Engineer: The target is reactive intermediate/imine deaminase from Actinomycetota.

Target sequence: MTDIRPVSTRNAPTVGFSTGTAAPLSQAIVHGDTIYCSGTGPLDPQTRTIVSDDFAEQVRQTLTNLVAVVEAAGGSRETILKCTCFVRDVANFPVFNAVYREFFQGNPHFPARTTVIATPHRTGVQVEVECVAAVIRP

Starting minibinder: GEIEKRIAELYKEAVEVREKLDALDFIDGIGSDIMQIAKKYPKEKKAKKIRKILKGIRKATNAIGNKLDKRNDEIYDEISELKKLL

The predicted pose of the binder on its target:
Amino acid sequence: MTDIRPVSTRNAPTVGFSTGTAAPLSQAIVHGDTIYCSGTGPLDPQTRTIVSDDFAEQVRQTLTNLVAVVEAAGGSRETILKCTCFVRDVANFPVFNAVYREFFQGNPHFPARTTVIATPHRTGVQVEVECVAAVIRP
Amino acid sequence: GEIEKRIAELYKEAVEVREKLDALDFIDGIGSDIMQIAKKYPKEKKAKKIRKILKGIRKATNAIGNKLDKRNDEIYDEISELKKLL
């Protein structure tokens, strides 16, 4: 029997109410040993404001927020299987790639990755990342 | 049977916990919007007071939210264990 479990943590940004209603999503869903994370951005988890106008700092915070959700779900940075990355401006891709490499450099393998140029829906957000990860088995 | 009834009760509680977490998210979202506005006036004493009040509210909602997050985990752990008995 494979259960579906929603994940909730305040170590990563919870969903804001830009329209006055709760957003219809979970930070992540666990099904079996697989973690499916919603896209997250460069918000400070406590203030839910964008951490910086600097693109590199936005990438670092976005990846940190993503890992906080993965950890709450029972995974780790090392168990991320695939990232789907949305970068607003193609000119920033070399910086994205450099920060991403540094962030995952300690992993035994880099995650699989798709990167696309796209406009995240929140003004000022330059990067968004979602992932699929594995639960750590004892 | 009693196991299935308990599992159903736990799923119902999980929905209630989610609804409470969503309500805290609503409060925190309003607070974040106000904080972002207040940061535009860094030298205004009333804006500094607003920021301090908002930090206090966030501390309280974090404390409540952390308990609810923990209860969410406990609910799903118990469901998982009960399903092993079926």
């Amino acid at each position: 029997m494979t259960d579906i479990r929603p994940v909730s943590t305040r170590n990563a940004p919870t969903v804001g109410f830009s329209t006055g209603t709760a957003a219809p999503l979970s930070q992540a869903i666990v099904h079996g040993d697989t973690i499916y994370c919603s896209g997250t951005g460069p918000l400070d988890p406590q203030t839910r404001t964008i951490v910086s106008d600097d693109f590199a700092e936005q990438v670092r915070q976005t990846l940190t927020n993503l890992v906080a959700v993965v950890e709450a779900a029972g995974g780790s940075r090392e168990t991320i299987l695939k990232c789907t990355c949305f970068v607003r401006d193609v000119a920033n891709f070399p910086v994205f790639n450099a920060v991403y490499r540094e962030f995952f450099q300690g992993n035994p393998h880099f995650p699989a990755r798709t990167t696309v140029i796209a406009t995240p829906h929140r003004t000022g957000v330059q990067v968004e990342v979602e992932c699929v990860a594995a639960v750590i088995r004892p | 049977g009693e196991i299935e009834k308990r599992i159903a009760e736990l799923y119902k509680e999980a929905v209630e916990v989610r609804e409470k977490l969503d309500a805290l998210d609503f409060i925190d979202g309003i607070g974040s919007d106000i904080m972002q506005i207040a940061k535009k006036y860094p030298k205004e004493k009333k804006a500094k007071k607003i920021r301090k009040i908002l930090k206090g509210i966030r501390k309280a909602t974090n404390a409540i939210g952390n308990k609810l997050d923990k209860r969410n985990d406990e609910i799903y752990d118990e469901i998982s264990e009960l399903k092993k008995l079926l």

Analyst: Every structure and shift in binding discussed here is computed, not measured.

Engineer: Describe the predicted binding consequence of R58E.

Analyst: Decline. Arg58, on binder helix 2, rests against the target's Gln46 and hydrogen-bonds to its backbone, though it lies near the like charges of Arg10 and Arg48. Glutamate might seem to suit those arginines, yet it yields no reliable bound structure.

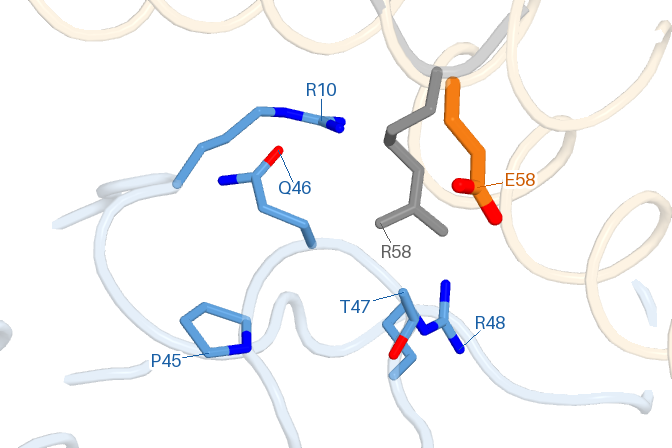
R58E, with the old side chain gray, the new one orange, and target residues including Arg10, Gln46 and Arg48 blue. Dashes in these pictures mark polar contacts in a single prediction; only those that persist from model to model count as bonds in the text.

Engineer: If a variant with D28W and N66D were built, would it outbind the incumbent?

Analyst: Probably not; it is predicted to fall short. Asp28 on helix 1 forms a salt bridge with the target's Arg10, which Asn66 on helix 2 only grazes. Tryptophan cannot keep that bridge, but the modelled complex is uncertain and neither change can be blamed alone.

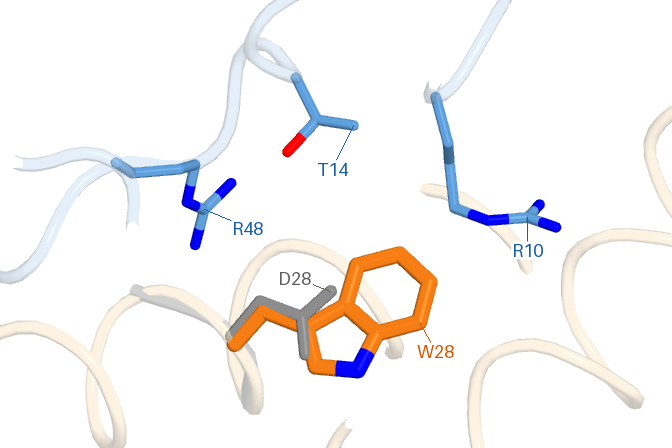
D28W beside target Arg10, Thr14 and Arg48.

Engineer: What's the computed effect of S80T on binding?

Analyst: Neutral. Ser80 on helix 2 hardly reaches the target's Asp3, and threonine finds no lasting contact. Binder Lys83 stops packing against Asp3, and Asp25 loses a backbone hydrogen bond to target Arg48, at no evident cost.

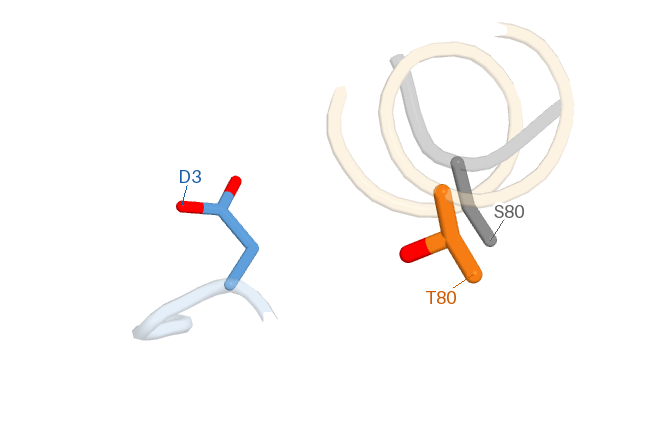
S80T beside target Asp3.

Engineer: Does F26M with G65P cost us anything?

Analyst: Yes, predicted binding drops. Phe26 on helix 1 lies against target Phe17, while Gly65 on helix 2 skims Arg10. The variant cannot be placed reliably. Proline may disrupt the helix, though this step doesn't separate the changes.

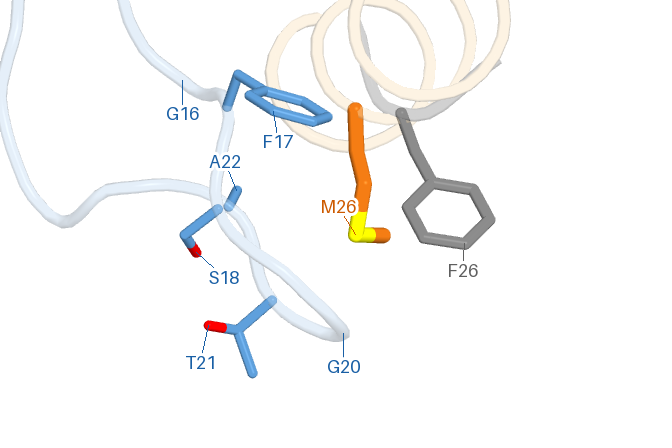
F26M near target Phe17, Gly20 and Ala22.

Engineer: Is binding better after D69G with K83M, or not?

Analyst: No, it is predicted to be worse. On helix 2, Asp69 hydrogen-bonds to target Ser8 and the Arg10 backbone, and Lys83 pairs with Asp3. Neither replacement offers that polar chemistry, which may be why no convincing complex emerges.

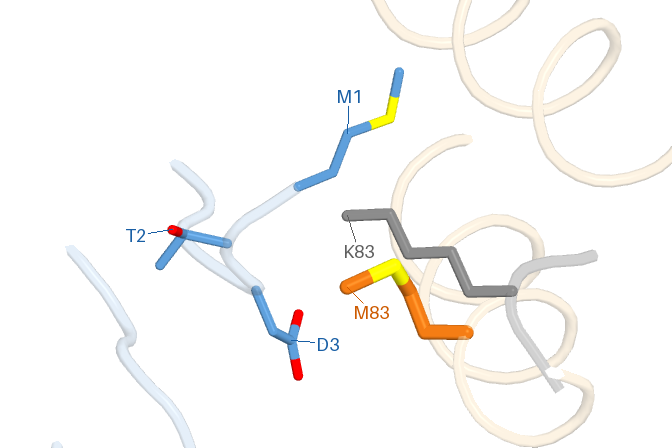
K83M near target Met1, Thr2 and Asp3.

Engineer: Give me a verdict on the modelled consequence of D28E.

Analyst: None. The longer acid keeps the salt bridge to target Arg10 and also reaches Arg48, but the added pairing brings no clear advantage, so Asp28 stays.

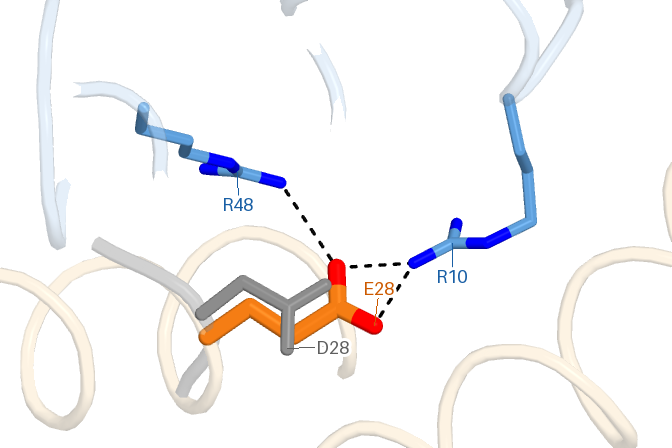
D28E with target Arg10 and Arg48.

Engineer: Would an L21F variant beat the incumbent?

Analyst: Probably not; weaker binding is expected. Leu21 on helix 1 just brushes target Ser8. The ring may be too bulky there, but with no dependable bound structure, that is a guess.

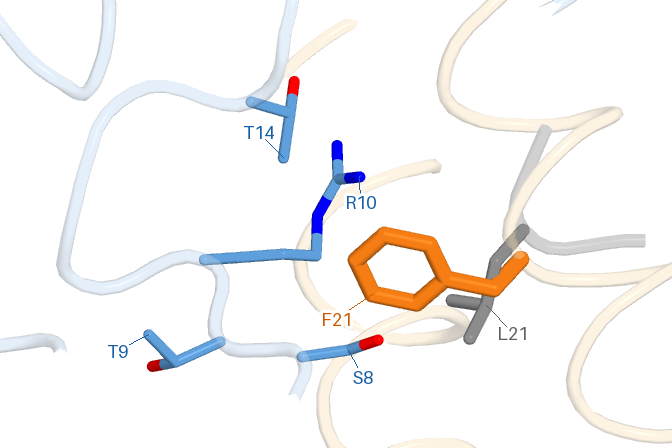
L21F near target Ser8, Thr9 and Arg10.

Engineer: What does R58F do to predicted binding?

Analyst: Positive. The gain is large, and this becomes the incumbent. Phenylalanine gives up the contacts with target Gln46 and lies against Thr47 and Arg48. Glutamate also removed the positive charge and fared worse, so the ring's packing probably matters beyond any relief of repulsion.

The binder also shifts. Its Leu24 meets Arg10, Asp28 bridges to Arg48, and Ser32 moves its hydrogen bond from the Thr47 backbone to that of Arg48. Binder Phe26 leaves Phe17, and Asp25 loses its backbone hydrogen bond to Arg48.

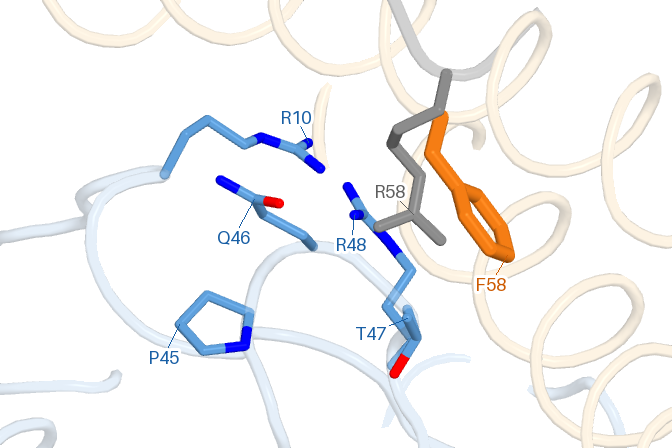
R58F near target Arg10, Gln46, Thr47 and Arg48.

Engineer: Is there a cost to N62I?

Analyst: Yes, modelled binding weakens. Asn62 on helix 2 packs against target Arg10 and hydrogen-bonds to Arg48. Isoleucine keeps only the packing, and binder Leu24 and Asn66 come away from Arg10. A new backbone hydrogen bond between Leu21 and that arginine apparently doesn't compensate.

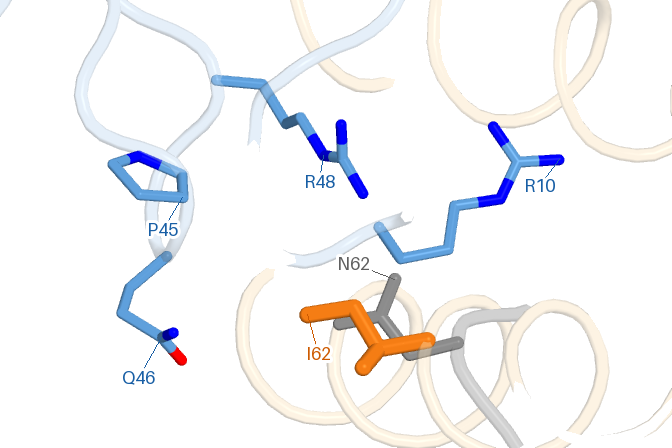
N62I near target Arg10, Gln46 and Arg48.

Engineer: Is binding better with F26I and I30F together?

Analyst: Better, yes, by prediction, and both carry forward. On helix 1, Phe26 touches target Gly20, whereas isoleucine covers Thr21 too. Ile30 has no stable partner, whereas phenylalanine reaches Gly20. The pair seems to fit this loop more closely, though the credit can't be divided.

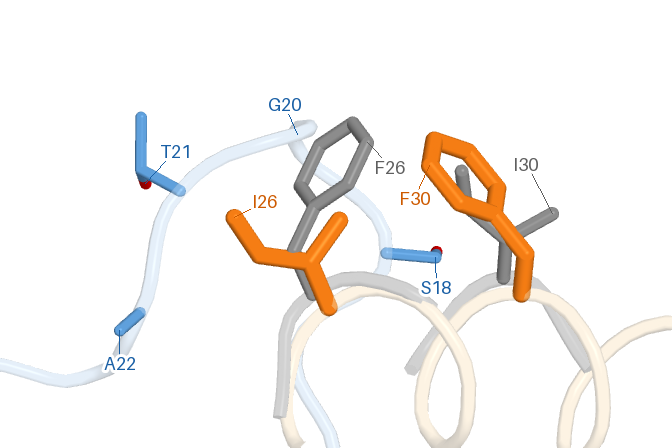
F26I and I30F near target Gly20, Thr21 and Ala22.

Engineer: Sum up the predicted consequence of K55L.

Analyst: Improvement. It joins the incumbent. Lysine and leucine alike make only glancing contact from helix 2 with target Gln46 and Thr47, so local contacts don't explain the gain. Binder Thr61 acquires a hydrogen bond to Arg48, which suggests an indirect effect.

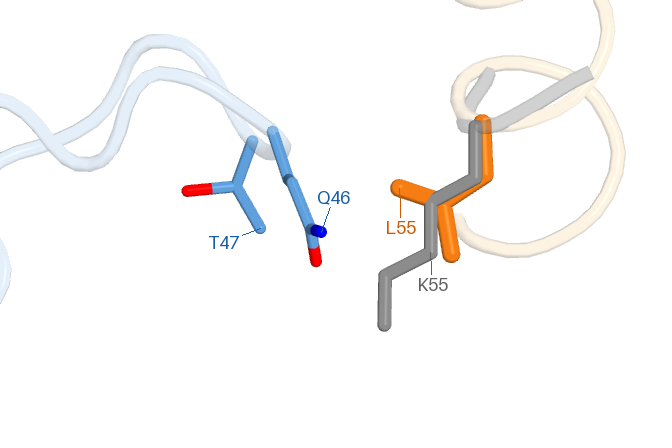
K55L beside target Gln46 and Thr47.

Engineer: Supposing F30L were built, would it bind better than the incumbent?

Analyst: Probably not; they are predicted to be even. Phe30 now lies over target Thr19 and Gly20, while leucine merely grazes Ser18. The ring's contacts look dispensable, but Phe30 stays.

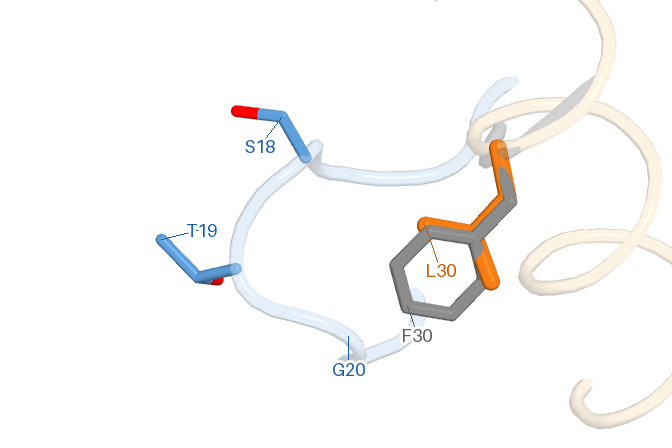
F30L beside target Ser18, Thr19 and Gly20.

Engineer: What's the expected effect of K39M on binding?

Analyst: Neutral. Lys39 on helix 1 both hydrogen-bonds to and rests against target Thr49. Methionine retains just the packing, so the hydrogen bond probably adds little.

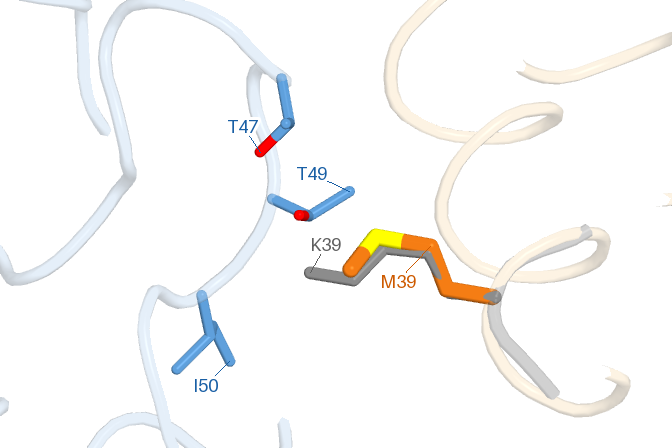
K39M near target Thr47, Thr49 and Ile50.

Engineer: Do we give up any binding with D69E?

Analyst: Yes, the prediction shows a loss. Glutamate keeps aspartate's hydrogen bond and packing with target Ser8, and adds contact with Thr9 and a salt bridge to Arg10. Those contacts don't account for the decline.

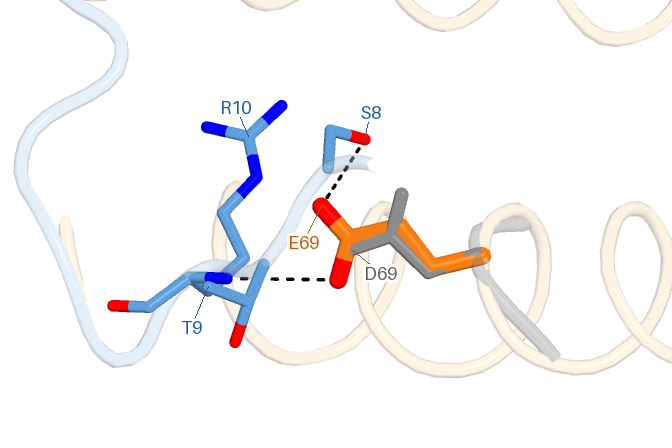
D69E beside target Ser8, Thr9 and Arg10.

Engineer: Does binding improve after L21I, or not?

Analyst: No, computed binding is unchanged. Like leucine, isoleucine scarcely meets target Ser8. Given the phenylalanine result, this position may tolerate a new shape more readily than extra bulk.

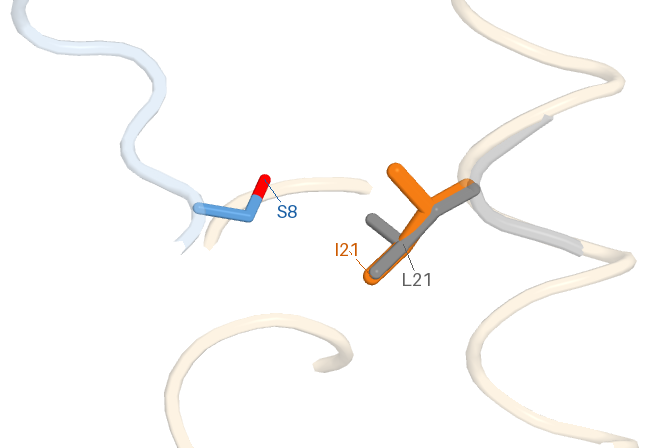
L21I beside target Ser8.

Engineer: Describe the modelled consequence of F58Y with Y76M.

Analyst: Decline. Tyrosine at 58 still sits against target Thr47 and Arg48, and methionine, like Tyr76 on helix 2, covers the strand residues Arg5 and Pro6. Binder Asp77 gains a salt bridge to Arg5, but Asp25 loses its bridge to Arg10 and Thr61 its hydrogen bond to Arg48. Those losses may matter, and either change could be responsible.

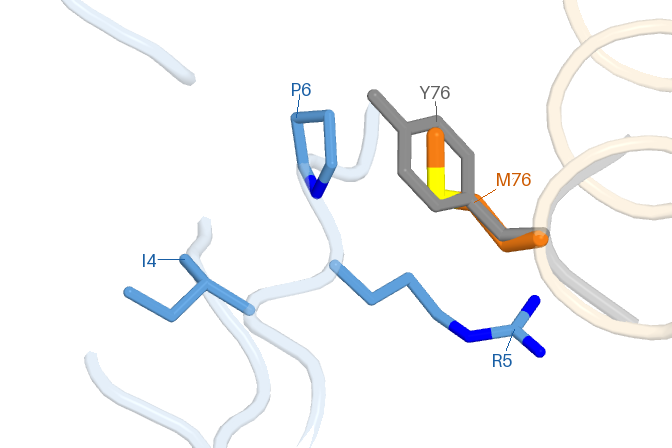
Y76M beside target Ile4, Arg5 and Pro6.

Engineer: Would a variant carrying L24S and K83I beat the incumbent?

Analyst: Probably not; the prediction is a tie. Position 24 on helix 1 stays at the fringe of target Arg10. Isoleucine at 83 gives up the salt bridge to Asp3 but packs against it and Met1. Binder Ile7 also meets Met1, Asp77 pairs with Arg5, and Ser80 hydrogen-bonds to Asp3, while Asn62 loses its hydrogen bond to Arg10. The gains and losses may cancel.

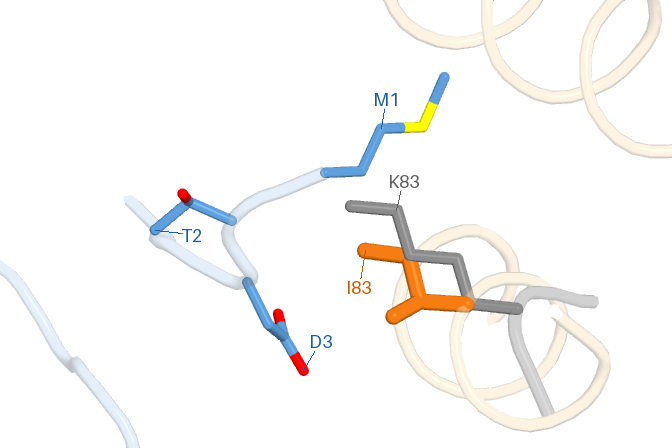
K83I near target Met1, Thr2 and Asp3.

Engineer: What's the predicted effect of N62Y?

Analyst: Negative. Asn62 hydrogen-bonds to target Arg10 and Arg48 in the incumbent. Tyrosine still leans on Arg10 but bonds to Asn11 instead, while binder Thr61 loses its bond to Arg48 and Asn66 its packing against Arg10. Together with the isoleucine step, this suggests a compact polar side chain fits best.

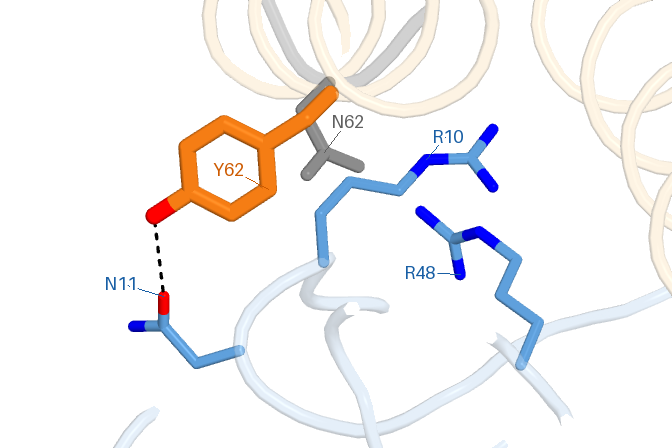
N62Y near target Arg10, Asn11 and Arg48.

Engineer: Which design comes out best overall?

Analyst: The one carrying F26I, I30F, K55L and R58F. It is predicted to bind far better than the start, and its interface is modelled with confidence.

Its sequence: GEIEKRIAELYKEAVEVREKLDALDIIDGFGSDIMQIAKKYPKEKKAKKIRKILLGIFKATNAIGNKLDKRNDEIYDEISELKKLL

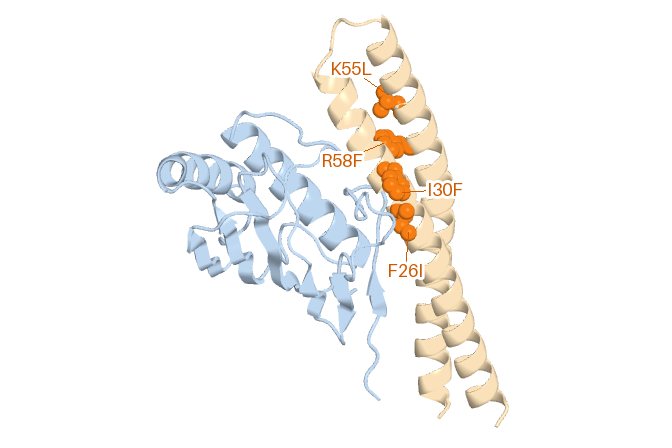
The whole final complex, target pale blue and binder pale orange, with side chains that differ from the start as orange spheres.

Engineer: What does this target want from a binder?

Analyst: The predictions favor surrounding its loop arginines, Arg10 and Arg48, with acids at binder positions 25 and 28, small hydrogen-bonding side chains at 32, 61 and 62, and above all phenylalanine at 58. They also favor leucine over lysine at 55, and isoleucine at 26 with phenylalanine or leucine at 30, facing the loop around target Gly20. Along the target's N-terminal stretch, the best design keeps Asp69 on Ser8, Tyr76 on Arg5 and Pro6, and Lys83 on Asp3, though that salt bridge appears replaceable.

They disfavor arginine or glutamate at 58, isoleucine or tyrosine at 62, phenylalanine at 21 and a longer acid at 69. Tryptophan at 28, proline at 65, tyrosine at 58 and methionine at 76 are suspect, but appear only in paired changes. Extra salt bridges alone are no assurance of better predicted binding.